# Tuning a minibinder against a UPF0033 domain protein

The surface this binder covered was largely helical, a hydrophobic patch bordered by charged side chains and a short loop. It belonged to a UPF0033 domain-containing protein from Cyanophyceae.

Target sequence: MCIQAIKSIDLRGVPCPLSFVRAKLHLEKLETGQLLEVLLDGGEPIEQVPNSLISDGHQVKGIEKRDRFFALTVQKA

Starting minibinder, 85 residues: SPSLAEQREPFRLLARELRRNRGKTPAILMYLRIFEGLARYVSSAVLEEMLSFLKELLKEVKDRRERRGVRRNIRIIRRRIRRRQ

Every structure and binding effect here, however believable, was computed and not measured. The binder met the target with its first two helices. In each round, a script mutated the best design so far, called the reference, and the variant was compared with it.

1. We began with Pro10Asn+Tyr41Leu. Pro10, in helix 1, touched target Val21, and Tyr41, in helix 2, lay against target Pro15 and Leu18. The pair was predicted to be harmful. Asn10 still reached Val21, but Leu41 lost Pro15, perhaps for want of a broad ring.

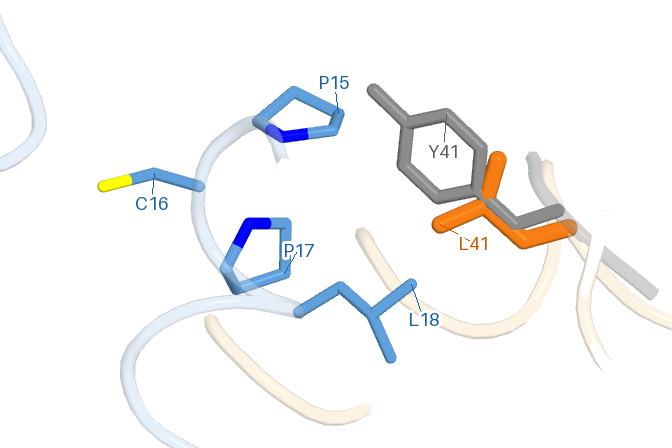
Tyr41Leu beside target Pro15 and Leu18, with the old side chain gray, the new one orange and target residues blue. In every panel, a dashed line is a polar contact in that particular model; the text goes by what most predictions agree on, which may be fewer bonds.

2. Tyr31Arg replaced a helix 2 ring that rested on target Phe20 and hydrogen-bonded to target Asp56. Predicted affinity was lower. The binder shifted, and arginine only grazed Asp56, suggesting that an opposite charge could not replace the ring's fit.

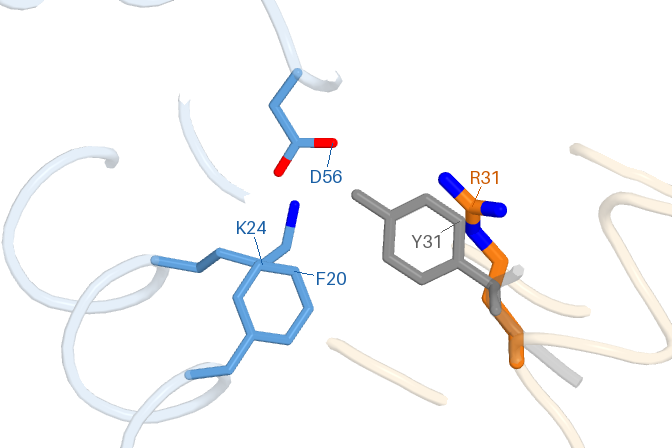
Tyr31Arg with target Phe20, Lys24 and Asp56.

3. Glu9Asp+Arg16Ala altered helix 1, where Glu9 touched target Leu25 and Arg16 formed a salt bridge with target Glu28. The variant ranked far lower. It could not be placed reliably on the target, possibly because both side chains had lost reach and one its charge.

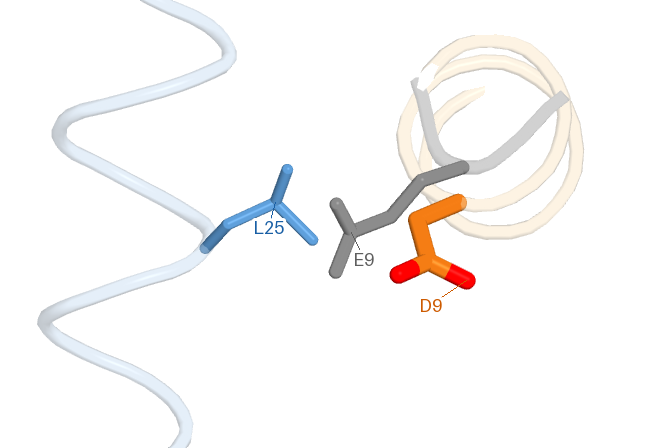
Glu9Asp beside target Leu25.

4. Glu9Tyr+Tyr31Lys changed the neighbor of target Leu25 and the ring contacting target Phe20 and Asp56. This was predicted to be strongly deleterious. No dependable complex emerged, so the cause stayed uncertain, though losing Tyr31 again accompanied a setback.

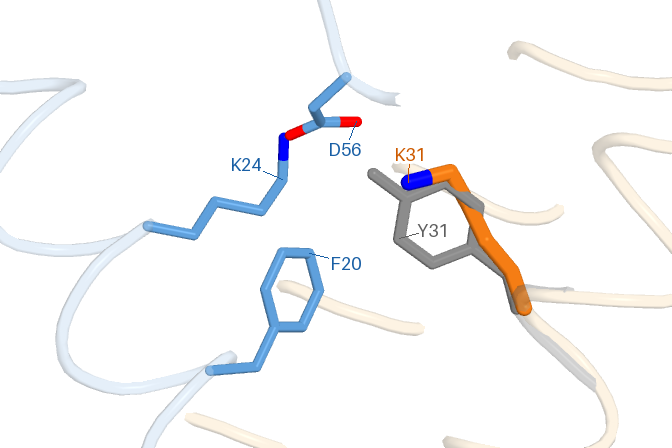
Tyr31Lys overlaid on the reference, near target Phe20, Lys24 and Asp56.

5. Pro10Ile, alone, replaced the proline against target Val21. Predicted affinity was far higher, and this became the reference. Ile10 kept that contact, while binder Glu6 gained a salt bridge to target Arg22 and binder Leu38 settled against target Pro17 and Leu18. Binder Leu14 and Tyr41 let go of Val21 and Leu18, respectively. Isoleucine probably offered more hydrophobic surface and a more regular helix.

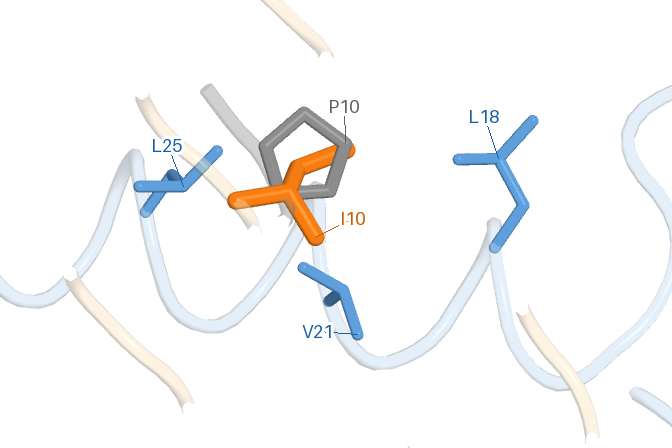
Pro10Ile among target Leu18, Val21 and Leu25.

6. Ile34Met+Gly37Arg fell in helix 2, where Ile34 lay on target Pro17 and Phe20, and Gly37 skimmed that proline. The combination was predicted to be very harmful. Its binding arrangement was unresolved; arginine may have needed room that glycine had not.

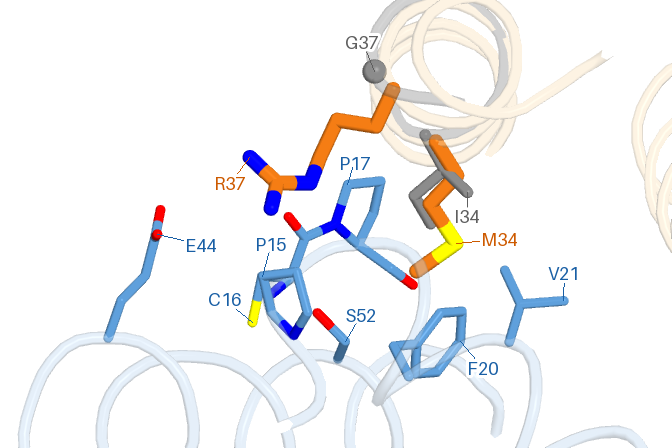
Ile34Met+Gly37Arg overlaid on the reference, near target Pro17 and Phe20.

7. Arg16Lys+Tyr41Ala changed the partners of target Glu28 and Pro15. Predicted affinity was much lower. Lys16 preserved the salt bridge, but Ala41 made no lasting contact, and binder Tyr31 and Leu38 lost target Lys24 and Pro17, respectively. Removing the ring plausibly loosened helix 2.

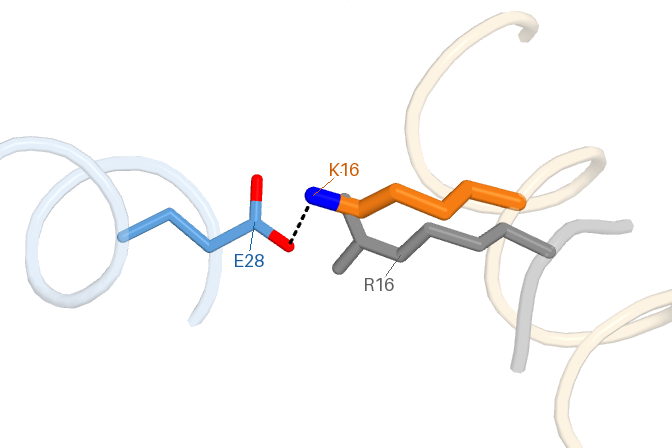
Arg16Lys opposite target Glu28.

8. Ile34Met+Leu38Met exchanged two branched side chains that together covered target Pro17, Leu18 and Phe20. The design ranked lower. The methionines touched the same residues, so the contacts left this result unexplained.

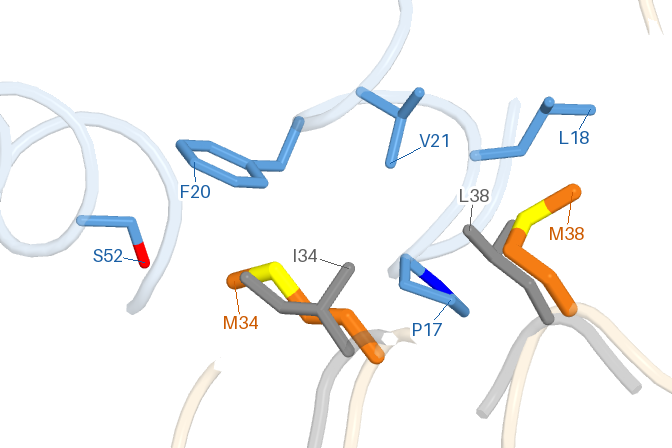
Ile34Met+Leu38Met over target Pro17, Leu18 and Phe20.

9. Arg16Tyr+Glu17Ala replaced the helix 1 residues that bridged to target Glu28 and Lys24. The mutations were predicted to be severely deleterious. The variant had no convincing placement, perhaps because both complementary charges were gone.

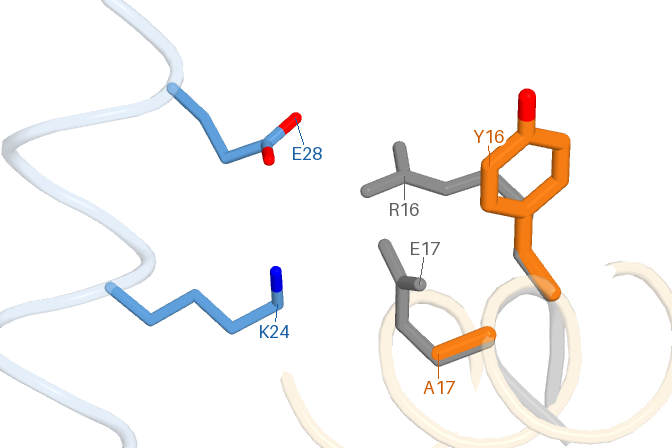
Arg16Tyr+Glu17Ala overlaid on the reference, facing target Lys24 and Glu28.

10. Glu9Pro+Arg16Lys revisited the contacts with target Leu25 and Glu28. It ranked far below the reference. Lysine again held the salt bridge, but Pro9 scarcely reached Leu25, and binder Tyr41 left target Pro15. Proline may have distorted helix 1, although a cost from lysine could not be excluded.

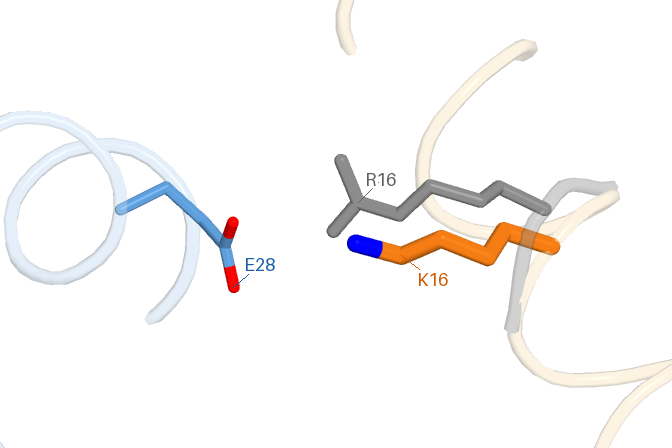
Arg16Lys beside target Glu28.

11. Next came Met30Arg+Tyr41Phe, in helix 2. Met30 only brushed target Ser52, Ser55 and Asp56, while Tyr41 touched target Pro15. The pair was predicted to be beneficial and was carried forward. Arg30 formed a salt bridge with Asp56, and Phe41 covered target Pro15 and Leu18, though binder Ile34 lost target Pro17. Either the charge pairing or the less polar ring could have supplied the gain.

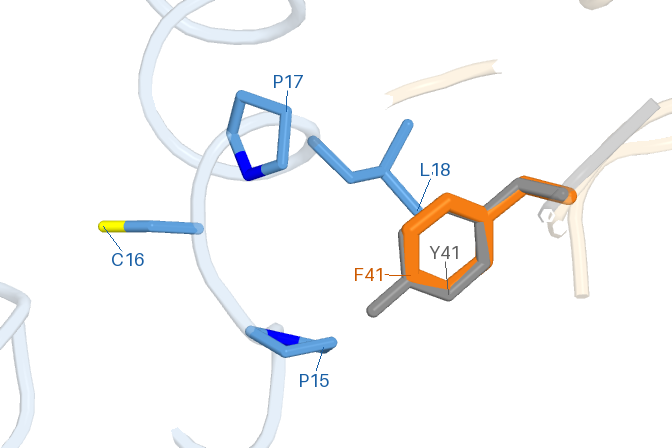
Tyr41Phe alongside target Pro15 through Leu18.

12. Glu9Lys+Ile10Thr changed a glutamate that now touched target Leu25 and bridged to target Lys29, plus the isoleucine on target Val21. Predicted affinity was lower. The binder sat differently, with both new residues against target Arg22. Repulsion between Lys9 and that arginine, or less hydrophobic surface at position 10, may have contributed.

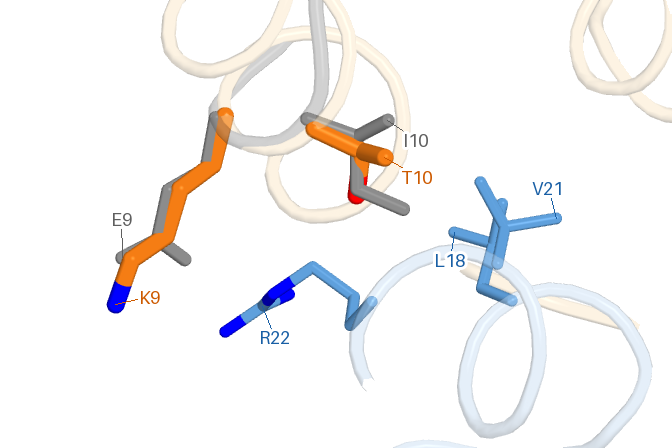
Glu9Lys+Ile10Thr near target Leu18, Val21 and Arg22, with the reference overlaid on the variant.

13. Ile10Tyr+Ser52Ala involved the residue on target Val21 and the binder's own Ser52, in helix 3, which had no stable contact. The variant ranked higher and became the reference. Tyr10 spread across target Leu18, Val21, Arg22 and Leu25. Binder Pro2, Leu14 and Arg30 gained contacts, while binder Glu6 and Leu38 lost some. Ala52 stayed out of the interface, making the broad ring the likelier cause, though it was not tested alone.

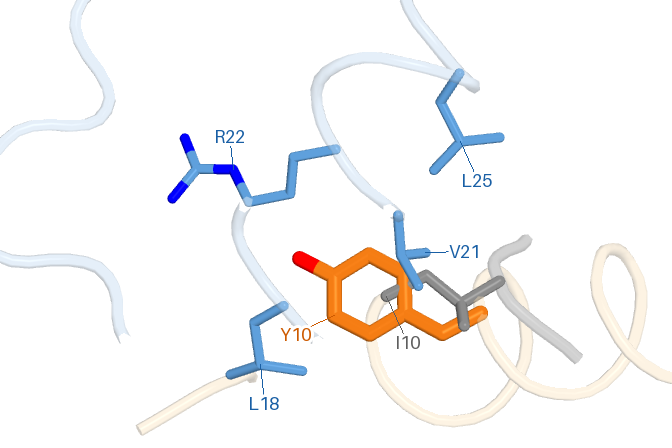
Ile10Tyr among target Leu18, Val21, Arg22 and Leu25.

14. Leu13Phe+Arg40Leu affected both helices: Leu13 nestled against target Lys24 and Leu25, and Arg40 hydrogen-bonded to the backbone of target Cys16. This was predicted to be highly deleterious. Phe13 additionally reached target Glu28, but binder Glu17 lost its salt bridge to Lys24, and Leu40 disengaged. Crowding by the ring and the missing hydrogen bond were both plausible costs.

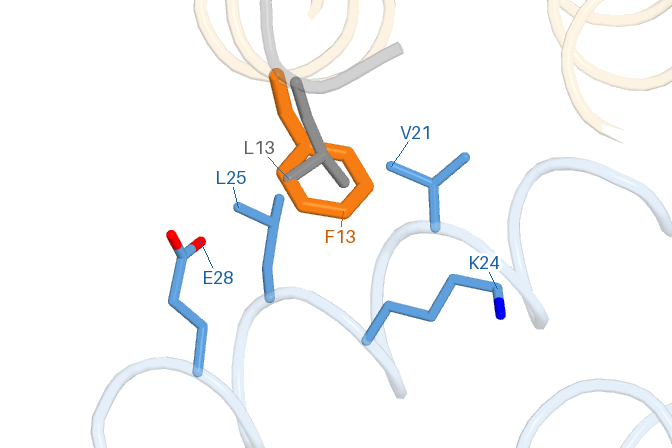
Leu13Phe with target Lys24, Leu25 and Glu28.

15. Leu13Phe+Phe41Leu repeated the mutation beside target Lys24 and Leu25 and replaced the ring covering target Pro15, Pro17 and Leu18. Predicted affinity was far lower. Phe13 kept its neighbors, but binder Glu17 no longer lay against Lys24, and Leu41 retained only Leu18. As in the first round, leucine seemed too small to span this patch.

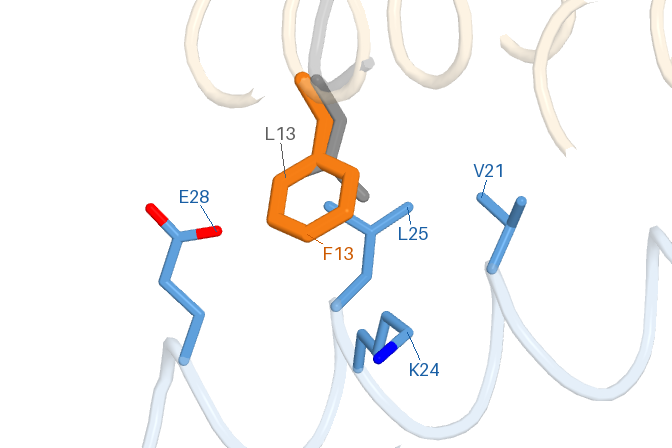
Leu13Phe near target Val21, Lys24 and Leu25.

16. Arg30Lys+Phe41Met replaced that same ring and the arginine engaging target Ser55, Asp56 and the backbone of target Ser52. The result ranked lower. Lys30 kept all three partners, whereas Met41 touched only target Leu18, which pointed to the lost proline contacts as the probable cost.

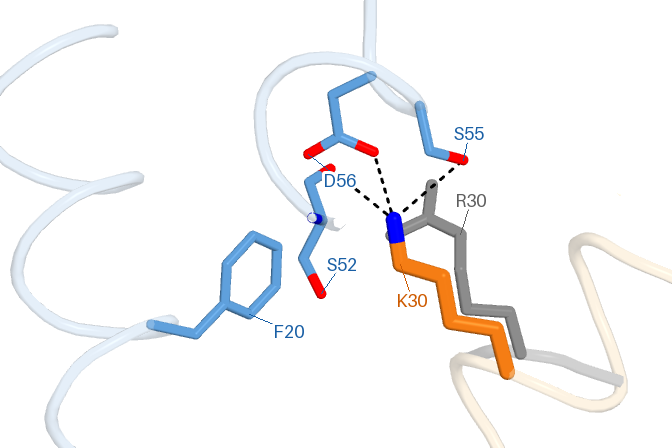
Arg30Lys with target Ser52, Ser55 and Asp56.

17. Glu9Val+Leu13Trp changed two neighbors of target Leu25, the second also touching target Lys24. Together they were predicted to be very harmful. No trustworthy complex resulted. Tryptophan may have been too bulky, consistent with both Leu13Phe variants, but valine also suits helices poorly.

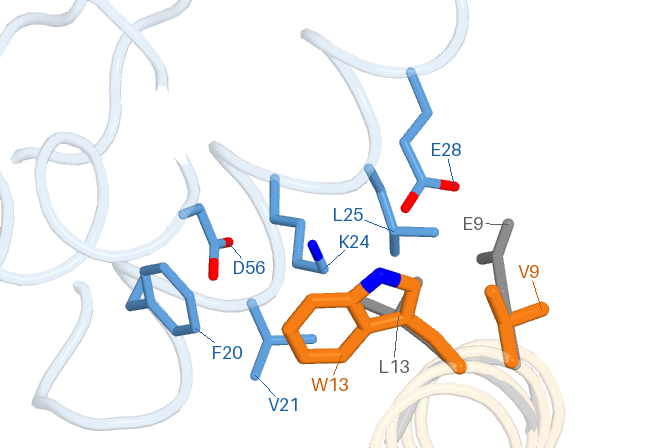
Glu9Val+Leu13Trp overlaid on the reference, near target Lys24 and Leu25.

18. Leu38Asp+Arg40Met replaced a leucine now just skirting target Pro17 and Leu18, and the arginine bonded to target Cys16. The design ranked much lower. Its position on the target was uncertain; a charge beside hydrophobic residues and the loss of a hydrogen-bond donor could each have mattered.

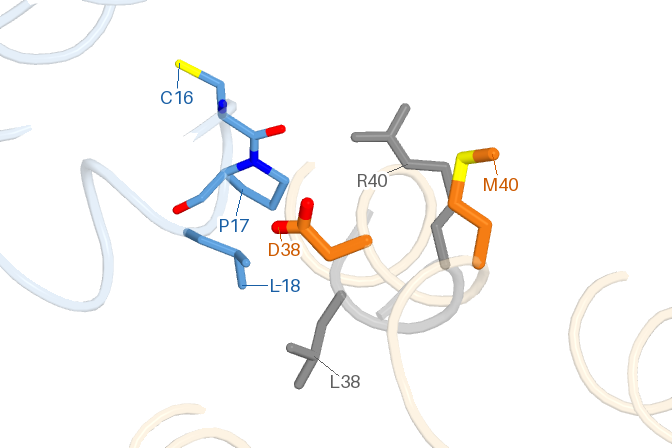
Leu38Asp+Arg40Met overlaid on the reference, by target Cys16, Pro17 and Leu18.

19. Glu9Phe+Tyr10Glu altered the contact with target Leu25 and the ring spanning target Leu18, Val21, Arg22 and Leu25. Predicted affinity was sharply lower. Phe9 found no steady partner, and Glu10 kept only Arg22, through a salt bridge that apparently could not repay the lost packing.

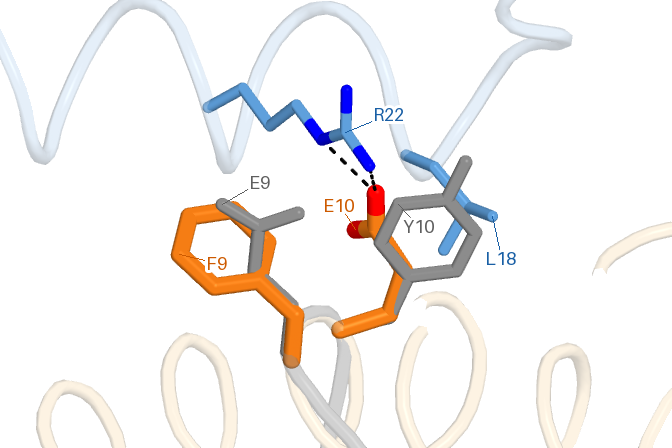
Glu9Phe+Tyr10Glu near target Leu18 and Arg22, with the reference overlaid on the variant.

The best design was therefore that of round 13, carrying Pro10Tyr+Met30Arg+Tyr41Phe+Ser52Ala. It ranked far higher than the start, and its interface was predicted with confidence.

Final sequence: SPSLAEQREYFRLLARELRRNRGKTPAILRYLRIFEGLARFVSSAVLEEMLAFLKELLKEVKDRRERRGVRRNIRIIRRRIRRRQ

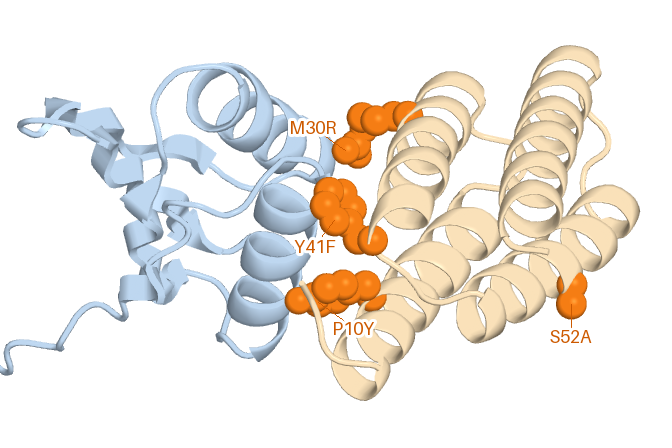
The final complex, with the target pale blue, the binder pale orange and side chains changed from the start as orange spheres.

So what did this target want? The predictions favored broad hydrophobic coverage: isoleucine or, apparently better, tyrosine at binder position 10 over target Val21, and an aromatic ring such as phenylalanine at 41 over target Pro15, Pro17 and Leu18. They also favored keeping binder Leu13, Tyr31 and Ile34. Around this core, they favored polar matches, with binder Arg16, Glu17 and Arg30 opposite target Glu28, Lys24 and Asp56, and binder Arg40 at the target's Cys16 backbone.

Most mutations came in pairs, so the warnings were tentative. The predictions disfavored removing the rings at binder positions 10, 31 or 41, enlarging 13 or 37, placing methionine at 34 or aspartate at 38, replacing Glu9, and stripping the charges from 16, 17 or 40.